The target is a DUF7793 domain-containing protein from Arthrobacter.

Target sequence: MQRCGAGTGAFPNGMQELDSELVSEERSMAASPIIAGKFQLERAEEGVLTLRWAESSHVTVEDVWALVDSMQPLSARDCSLMLVDLNSMVTLTRQALNLLAGLRDVPIVAAVGRSPVEKVLITHFQAVHRPSYLIEYFEDRDEALAWLHQQPIAHLALRA

Starting minibinder: SKAKEKLIEKLKEFLEKLSDDPSIISYSYKNDKGEYIGGLFIVENKEQAERVINDVIKALEEL

A model of the two together, with the target as the first chain:
């Protein structure tokens, strides 16, 4: 089936290519970032959802429900690859962690952090809360994105 | 030192806003040498979380 194409058409002979990006702009405007309480969620290219919790967040089960509600218009069955930018300071409740581990709309998550503390957080989450999806930790955002797109399930996430 | 003082301020904010059922407290900051320093605590309840956060604040203030 066809993908959302990258518009690479050249308009030769001295004309500027002003109109070739209109389709992308419409999708971007419709996918404006969602800021709900303590997080920012936006749909990026190629079916990747990006999640960023507010700095110094105290994450509760109510916050996770808000995230779930915000994901529905963005994550539909199109493609639910997720990249999570981990904050350097966070607290989470037990119920929030359990609910995060039980999310069903995201088969694969790349978690991006900057220090060993965030890696331990993800390792603890994997071992104790046993998320229903694949989650891996990265310190490099580009590496995380490449990993997401290389996973076998990524082809299924791009279905029409 | 400025990063440390900001971390202390943020930890005090955590104390004010803790829920009744905390489980993980995670923090890090970048020191003057450019190194990340921090910790992660697994706690059983709010009282334990408050104790841990206060202990971390006290330790940071003594540096």
């Amino acid at each position: 089936m066809q993908r959302c194409g990258a518009g690479t058409g050249a308009f030769p002979n001295g004309m500027q290519e002003l109109d070739s990006e209109l389709v992308s702009e419409e999708r971007s405007m419709a996918a404006s970032p969602i800021i709900a309480g303590k997080f920012q969620l936006e749909r990026a290219e190629e079916g990747v959802l990006t999640l960023r919790w507010a700095e110094s967040s105290h994450v509760t089960v109510e916050d996770v429900w808000a995230l779930v509600d915000s994901m529905q218009p963005l994550s539909a069955r199109d493609c639910s690859l997720m990249l999570v930018d981990l904050n350097s300071m966070v607290t989470l409740t037990r119920q929030a962690l359990n609910l995060l581990a039980g999310l069903r709309d995201v088969p694969i998550v790349a978690a991006v952090g900057r220090s060993p503390v965030e890696k331990v957080l993800i390792t603890h989450f994997q071992a104790v809360h046993r998320p229903s999806y694949l989650i891996e930790y990265f310190e490099d955002r580009d590496e995380a994105l490449a990993w997401l797109h290389q996973q076998p399930i990524a082809h299924l996430a791009l279905r029409a | 030192s400025k990063a440390k003082e900001k971390l202390i301020e943020k930890l005090k904010e955590f104390l004010e806003k803790l829920s009744d059922d905390p489980s993980i407290i995670s923090y890090s900051y970048k020191n003057d040498k450019g190194e990340y320093i921090g910790g992660l605590f697994i706690v059983e309840n709010k009282e334990q979380a408050e104790r841990v956060i206060n202990d971390v604040i006290k330790a940071l203030e003594e540096l």

The structures and binding effects described here may be plausible, but all of them were computed and none was measured.

The first design made the substitutions I24K and S28Q in the binder's first strand, and computed binding went down sharply. I24 had paired its backbone with target L92 and nestled against L92, L97, L121 and H124, while S28 had paired with target S88 and touched V117. The variant could not be placed reliably, perhaps because lysine brought a charge into a largely hydrophobic patch. The starting sequence remained the baseline, the design to beat.

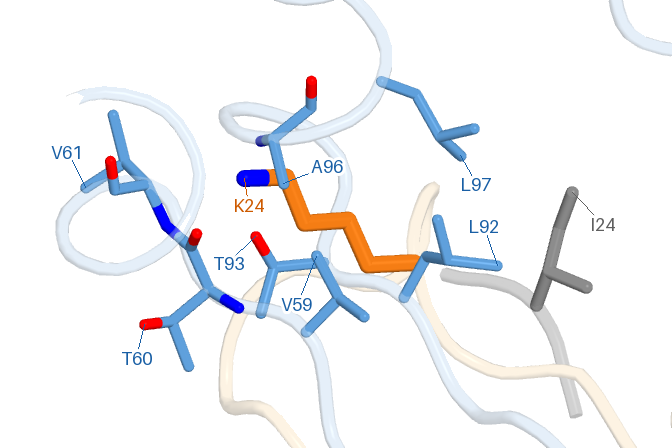
I24K laid onto the earlier design's pose near target L92, T93 and L97, with the old side chain gray, the new one orange and the target's residues blue. Each close-up shows one of several predicted models, with close polar atoms joined by dashes; the text goes by what most predictions agree on, which may be fewer bonds.

Y27R, Y36K and V43A together came out far behind in the prediction. On the binder's strands, Y27 had rested against target M89, Y36 had lain over R114 and S115, and V43 had made a backbone hydrogen bond to R94. No dependable binding geometry emerged. Trading aromatic rings for positive charges, one beside a target arginine, may have been the trouble.

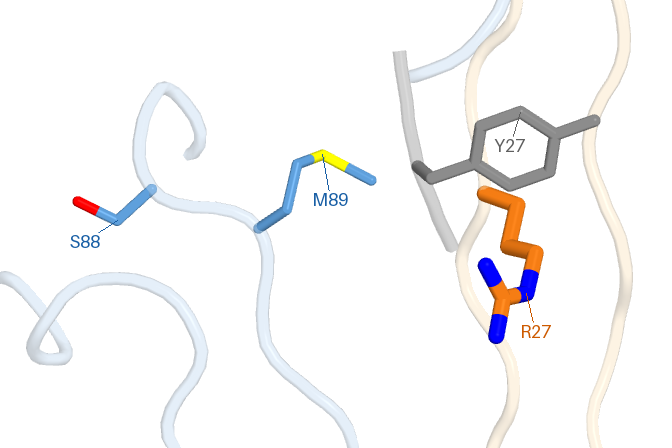
Y27R beside target S88 and M89.

Pairing I24Y with V43D also gave a design far inferior by the score, with its position on the target uncertain. Tyrosine may have fitted poorly where isoleucine met the target's leucines. Aspartate, a poor strand former, could also have disturbed the binder backbone that bonded to target R94.

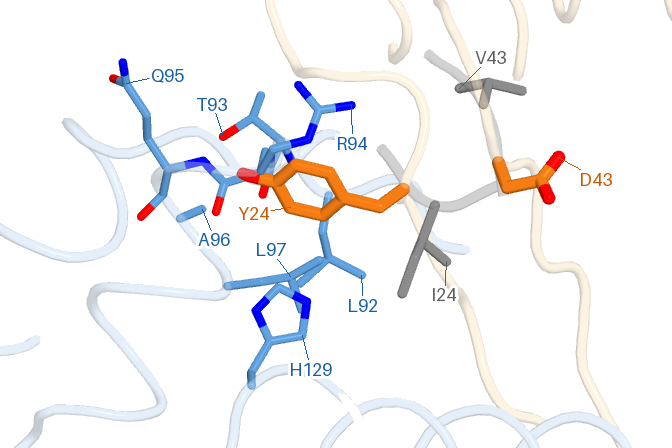
I24Y and V43D laid onto the earlier design's pose near target L92, R94 and L97.

With F14Q in the first helix and S23A in the first strand, computed binding went up. F14 had leaned on target S56, M89, V90 and T91, whereas glutamine hydrogen-bonded to T91 and the backbone of S56. A23 gave up contact with target T93 but kept its pairing with L92 and its contact with R94, and binder K10 now reached target S56. An amide plausibly suited this partly polar surface, though the credit belonged to the pair. Both substitutions entered the baseline.

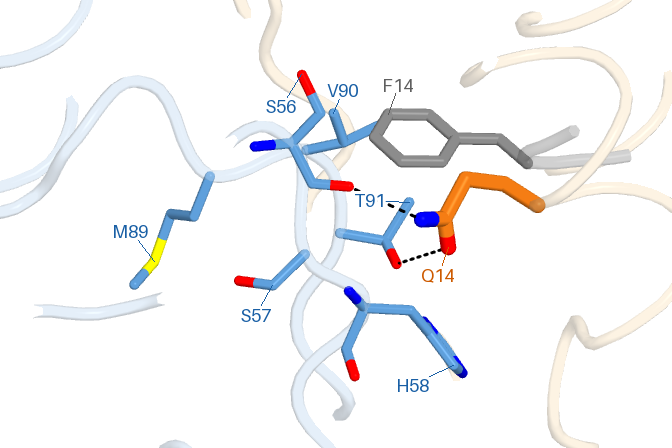
F14Q among target S56, M89, V90 and T91.

I42V, in the second strand, left the score about level. Valine touched target H124 just as isoleucine had, so the extra carbon seemed to matter little. Hydrogen bonds from binder Q14 to target S56 and from binder S19 to target H58 disappeared without evident cost. The baseline kept I42.

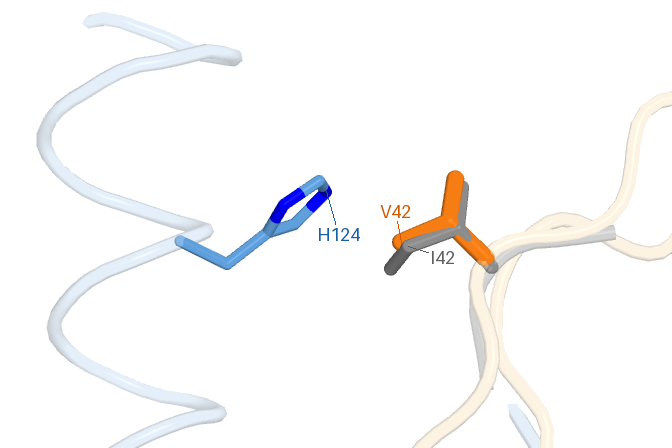
I42V next to target H124.

The combination of Q14R, K17R and I25K fell far behind in the prediction and had no trustworthy placement. In the baseline's helix, Q14 bonded to target S56 and T91 and K17 grazed H58, while I25 on the strand rested against T91. Crowding long, positive side chains around that threonine may have spoiled both polar and nonpolar contacts.

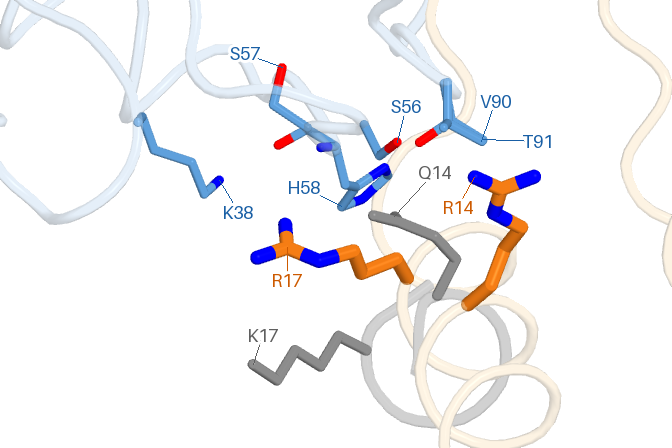
Q14R and K17R laid onto the earlier design's pose near target S56, H58 and T91.

Computed binding dropped steeply with K6R, Q14K and L18A, and again the complex was poorly defined. Helix residue K6 had only brushed target E55, and loop residue L18 had only brushed H58 and T91. That made the loss of Q14's hydrogen bonds a natural suspect, although shrinking L18 might also have loosened the binder's own fold.

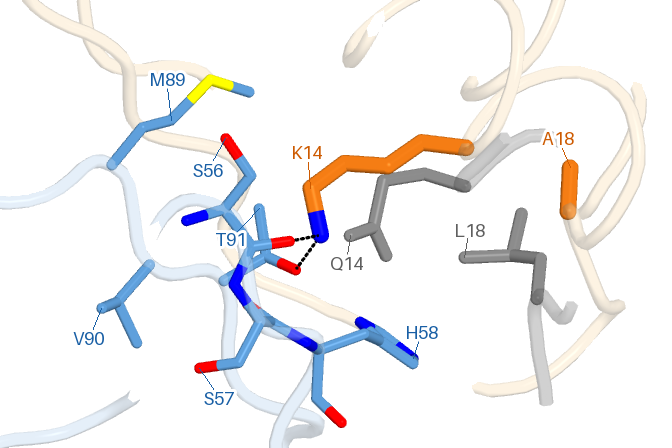
Q14K and L18A near target S56, H58 and T91.

P22V, in the loop before the first strand, came out ahead in the prediction. Proline's backbone had hydrogen-bonded to target R94, whereas valine merely skimmed T91 through R94. The gains were elsewhere: binder D21 contacted target T93 and bonded to the backbone of R94, and binder K17 replaced S19 in bonding to target H58. Removing proline's ring perhaps let the loop settle more favorably. V22 joined the baseline.

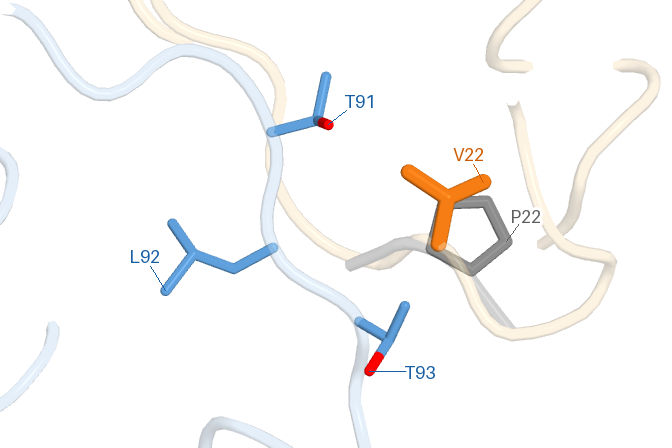
P22V alongside target T91, L92 and T93.

G39L, in the second strand, was inferior by the score. Leucine made no more contact with target V117 than glycine had, although binder L40 now reached it. Meanwhile, binder Q14 lost its hydrogen bonds to target S56 and T91, and binder K10 left S56. The added bulk may have shifted the helix, so glycine stayed.

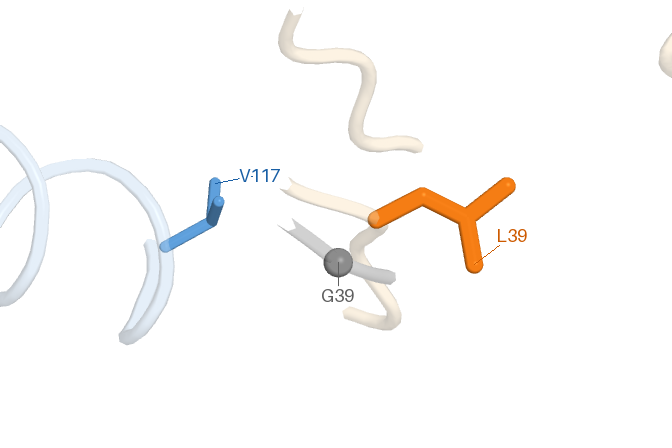
G39L near target V117.

The next design combined K17I, S26A and Y36W, and computed binding rose. On the helix, I17 lay against target H58 in place of a backbone hydrogen bond. A26 lost serine's bond to target M89 but stayed paired with V90. W36 covered target R114, S115 and P116 as tyrosine had, without the bond to R114's backbone. Binder L18 also settled against target T91, and binder S19 bonded to H58 again. Better nonpolar contact may have outweighed the lost bonds, and all three substitutions were carried forward.

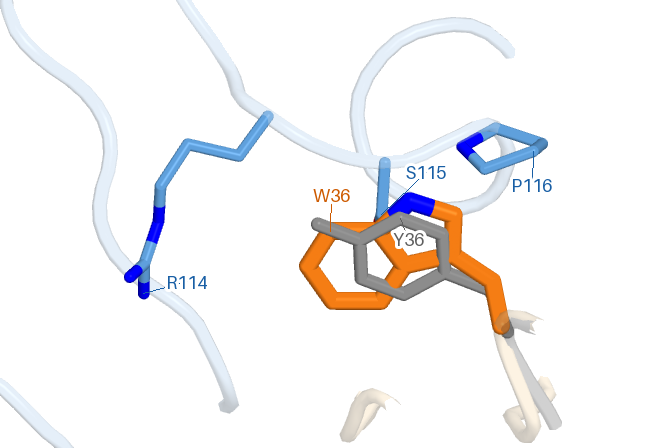
Y36W against target R114, S115 and P116.

S19D, Y27H and F41H proved superior by the score. In the loop, D19 gave up serine's hydrogen bonds to target H58 and only grazed T93. On the strands, position 27 still just brushed target V117, and position 41 still had no lasting contact. Binder D21 exchanged a bond to target R94's backbone for one to T93. These contacts did not readily explain the gain, but the design became the baseline.

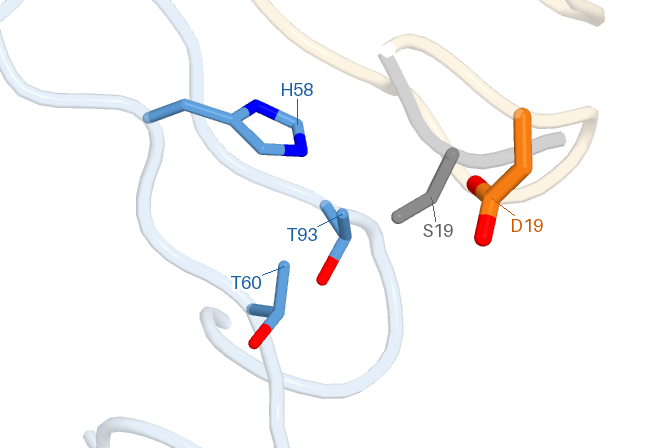
S19D near target H58, T60 and T93.

Q14G, A23W and G38M sent computed binding far down. Glycine lost Q14's contact with target V90 and its bond to T91, and may have weakened the helix. On the strands, W23 added contact with target T93 and M38 reached P116, but those gains evidently fell short. Binder L18, D21 and V43 also lost interactions with target T91, T93 and R94, respectively.

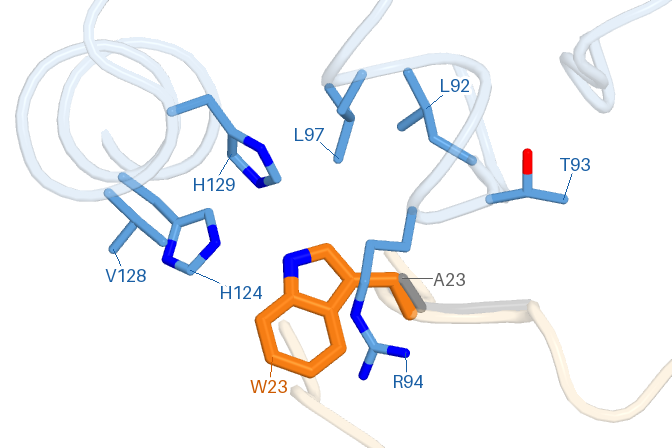
A23W with target L92, T93, R94 and H124.

A design carrying L18F and G39P finished far behind in the prediction. The loop's new phenylalanine touched target H58 as well as T91, while P39 stayed marginal to V117. Binder Q14 lost its contact with target V90 and its bond to T91, and binder K6 lost a salt bridge to target E55. As with leucine earlier, replacing G39 may have displaced the helix, and proline also tends to disrupt strands.

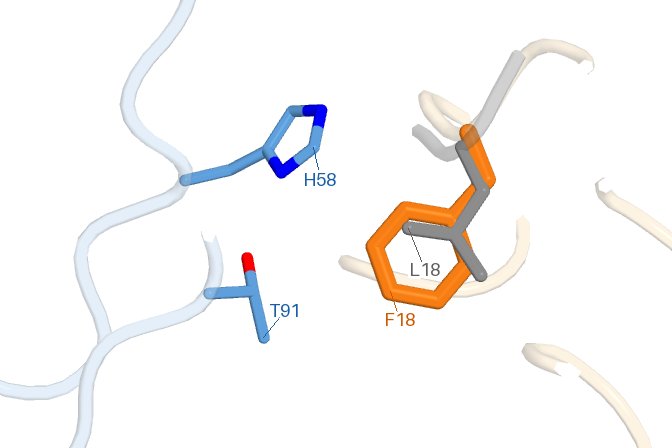
L18F beside target H58 and T91.

Q14I, A26F and W36V were much inferior by the score. I14 touched target H58, V90 and T91 but could not keep glutamine's hydrogen bond. F26 spread over target S88, M89, V90, V117 and E118, while V36 retained only S115. Binder S28 lost target S115 and V117, and binder L18 lost T91. The ring at 26 may have wedged the surfaces apart just as position 36 gave up coverage.

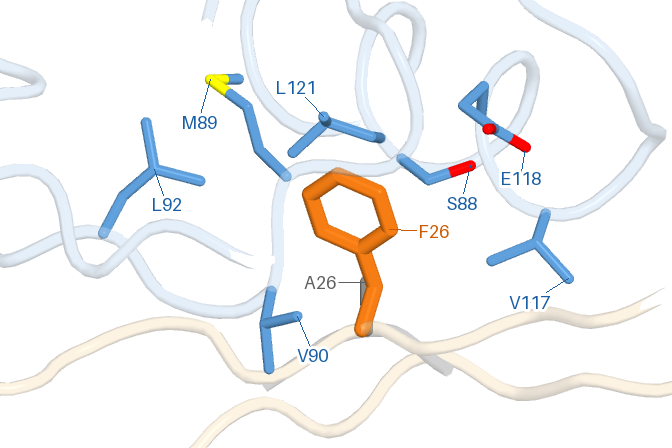
A26F among target S88, M89, V90, V117 and E118.

For D21E, V22L and I25W, computed binding went down a long way. Loop residue D21 had formed a salt bridge with target R94 and hydrogen bonds to T93 and the backbone of Q95. Glutamate lost these, keeping backbone pairing with R94 and contact with T93. L22 and W25 both met target T91, while binder K6 and K10 came away from target E55 and S56. Aspartate's shorter reach probably mattered, beyond its charge.

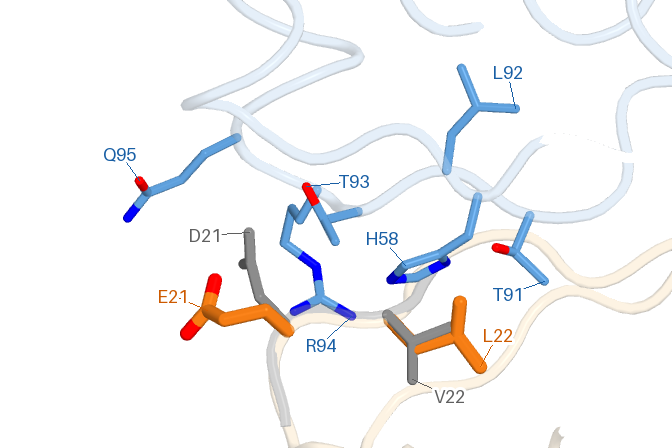
D21E and V22L along target T91 through Q95.

V43D with E44Q, at the end of the second strand, came out far behind in the prediction. D43 formed a salt bridge with target R94 in place of valine's backbone bond, and position 44 remained peripheral. Binder D21 lost its bond to target T93 and its contact with Q95, and binder L18 left T91. The new acid may have competed with D21 around the same arginine.

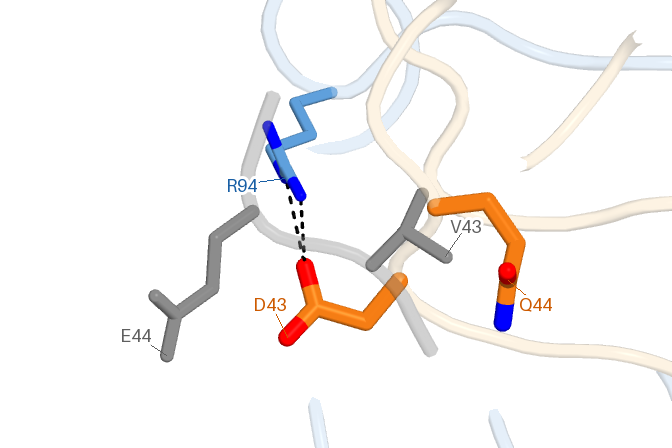
V43D and E44Q near target R94.

The score put L11Y, D19Y and G38P far below the baseline. On the helix, Y11 lost leucine's faint contact with target V90. Y19 in the loop gained target T60 and T93, and P38 in the strand gained P116 and V117. However, binder K6's salt bridge to target E55 and binder Q14's bond to target T91 both vanished. The larger residues may have made their contacts at the expense of the helix's alignment.

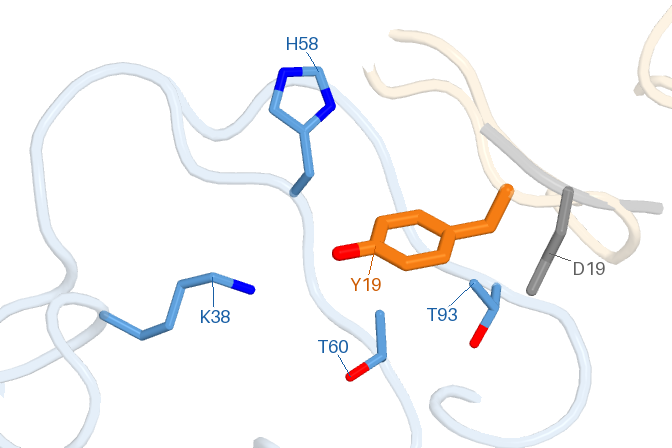
D19Y near target H58, T60 and T93.

With D21Y, I24M and L40R, computed binding fell heavily. Y21 kept backbone pairing with target R94 but lost the salt bridge and the bonds to T93 and Q95. M24 preserved isoleucine's contacts and added target H124. In the second strand, R40 hydrogen-bonded to target H124 and still touched V120, but abandoned L121. Losing the loop's acid and bringing a charge to the hydrophobic patch were both plausible costs.

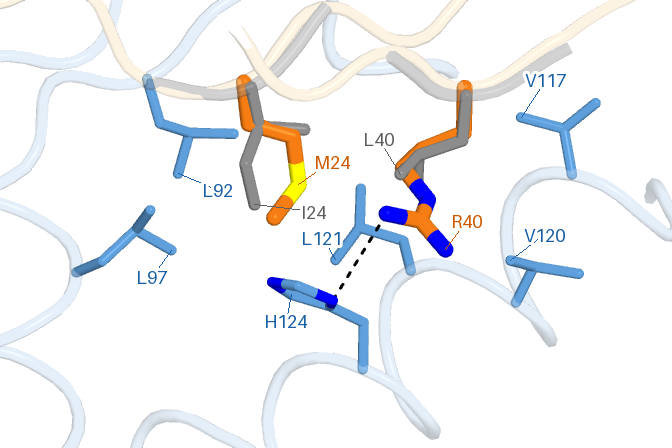
I24M and L40R against target L92, L97, V120, L121 and H124.

I24H, Y36's return through W36Y, and I42H together were far inferior by the score. H24 kept backbone pairing with target L92 and contact with L97 and L121, but no longer nestled against L92. Y36 regained the bond to target R114's backbone, H42 still met target H124, and binder V22 gained contacts with target T91 and R94. Tyrosine had served in earlier baselines, so suspicion fell more on the polar histidines replacing isoleucines.

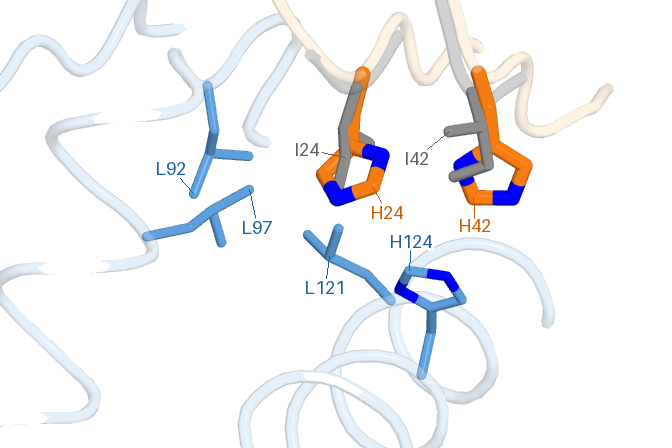
I24H and I42H near target L92, L97, L121 and H124.

The best design overall was therefore the baseline completed by S19D, Y27H and F41H, which also carried F14Q, K17I, P22V, S23A, S26A and Y36W. It came out far ahead of the start in the prediction, with a confidently modelled interface.

Final minibinder: SKAKEKLIEKLKEQLEILDDDVAIIAHSYKNDKGEWIGGLHIVENKEQAERVINDVIKALEEL

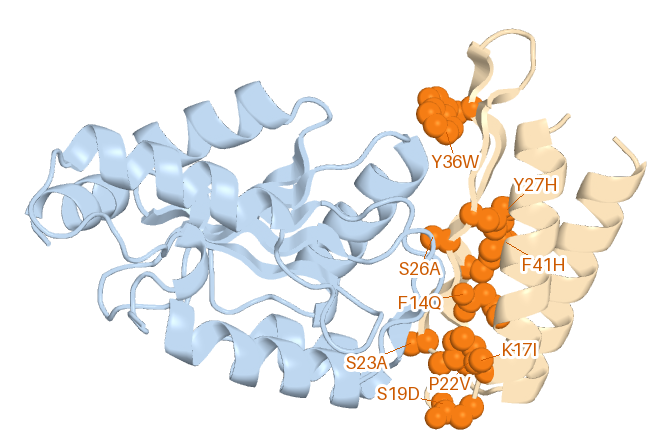
The whole final complex, with the target pale blue, the binder pale orange and the side chains that differ from the start shown as orange spheres.

So what did this target want? The predictions favored a binder strand paired with target V90 and L92, with small residues at binder positions 23 and 26. They favored aliphatic side chains at 24 and 40 against target L92, L97, V120 and L121, isoleucine or valine at 42 beside target H124, and an aromatic ring at 36 over target R114 to P116. Around that core, they favored aspartate at 21 for target T93, R94 and Q95, glutamine at 14 for target T91, and nonpolar residues at 17, 18 and 25 for target H58 and T91. Valine was preferred to proline at 22.

The predictions disfavored charge in the hydrophobic patch, an extra acid at 43, and replacing the glycines at 38 and 39. Most of these preferences were inferred from grouped substitutions, with only positions 22, 39 and 42 tested alone. Across those groups, new contacts from larger side chains repeatedly failed to raise computed binding when the interactions of binder Q14 or D21 were lost.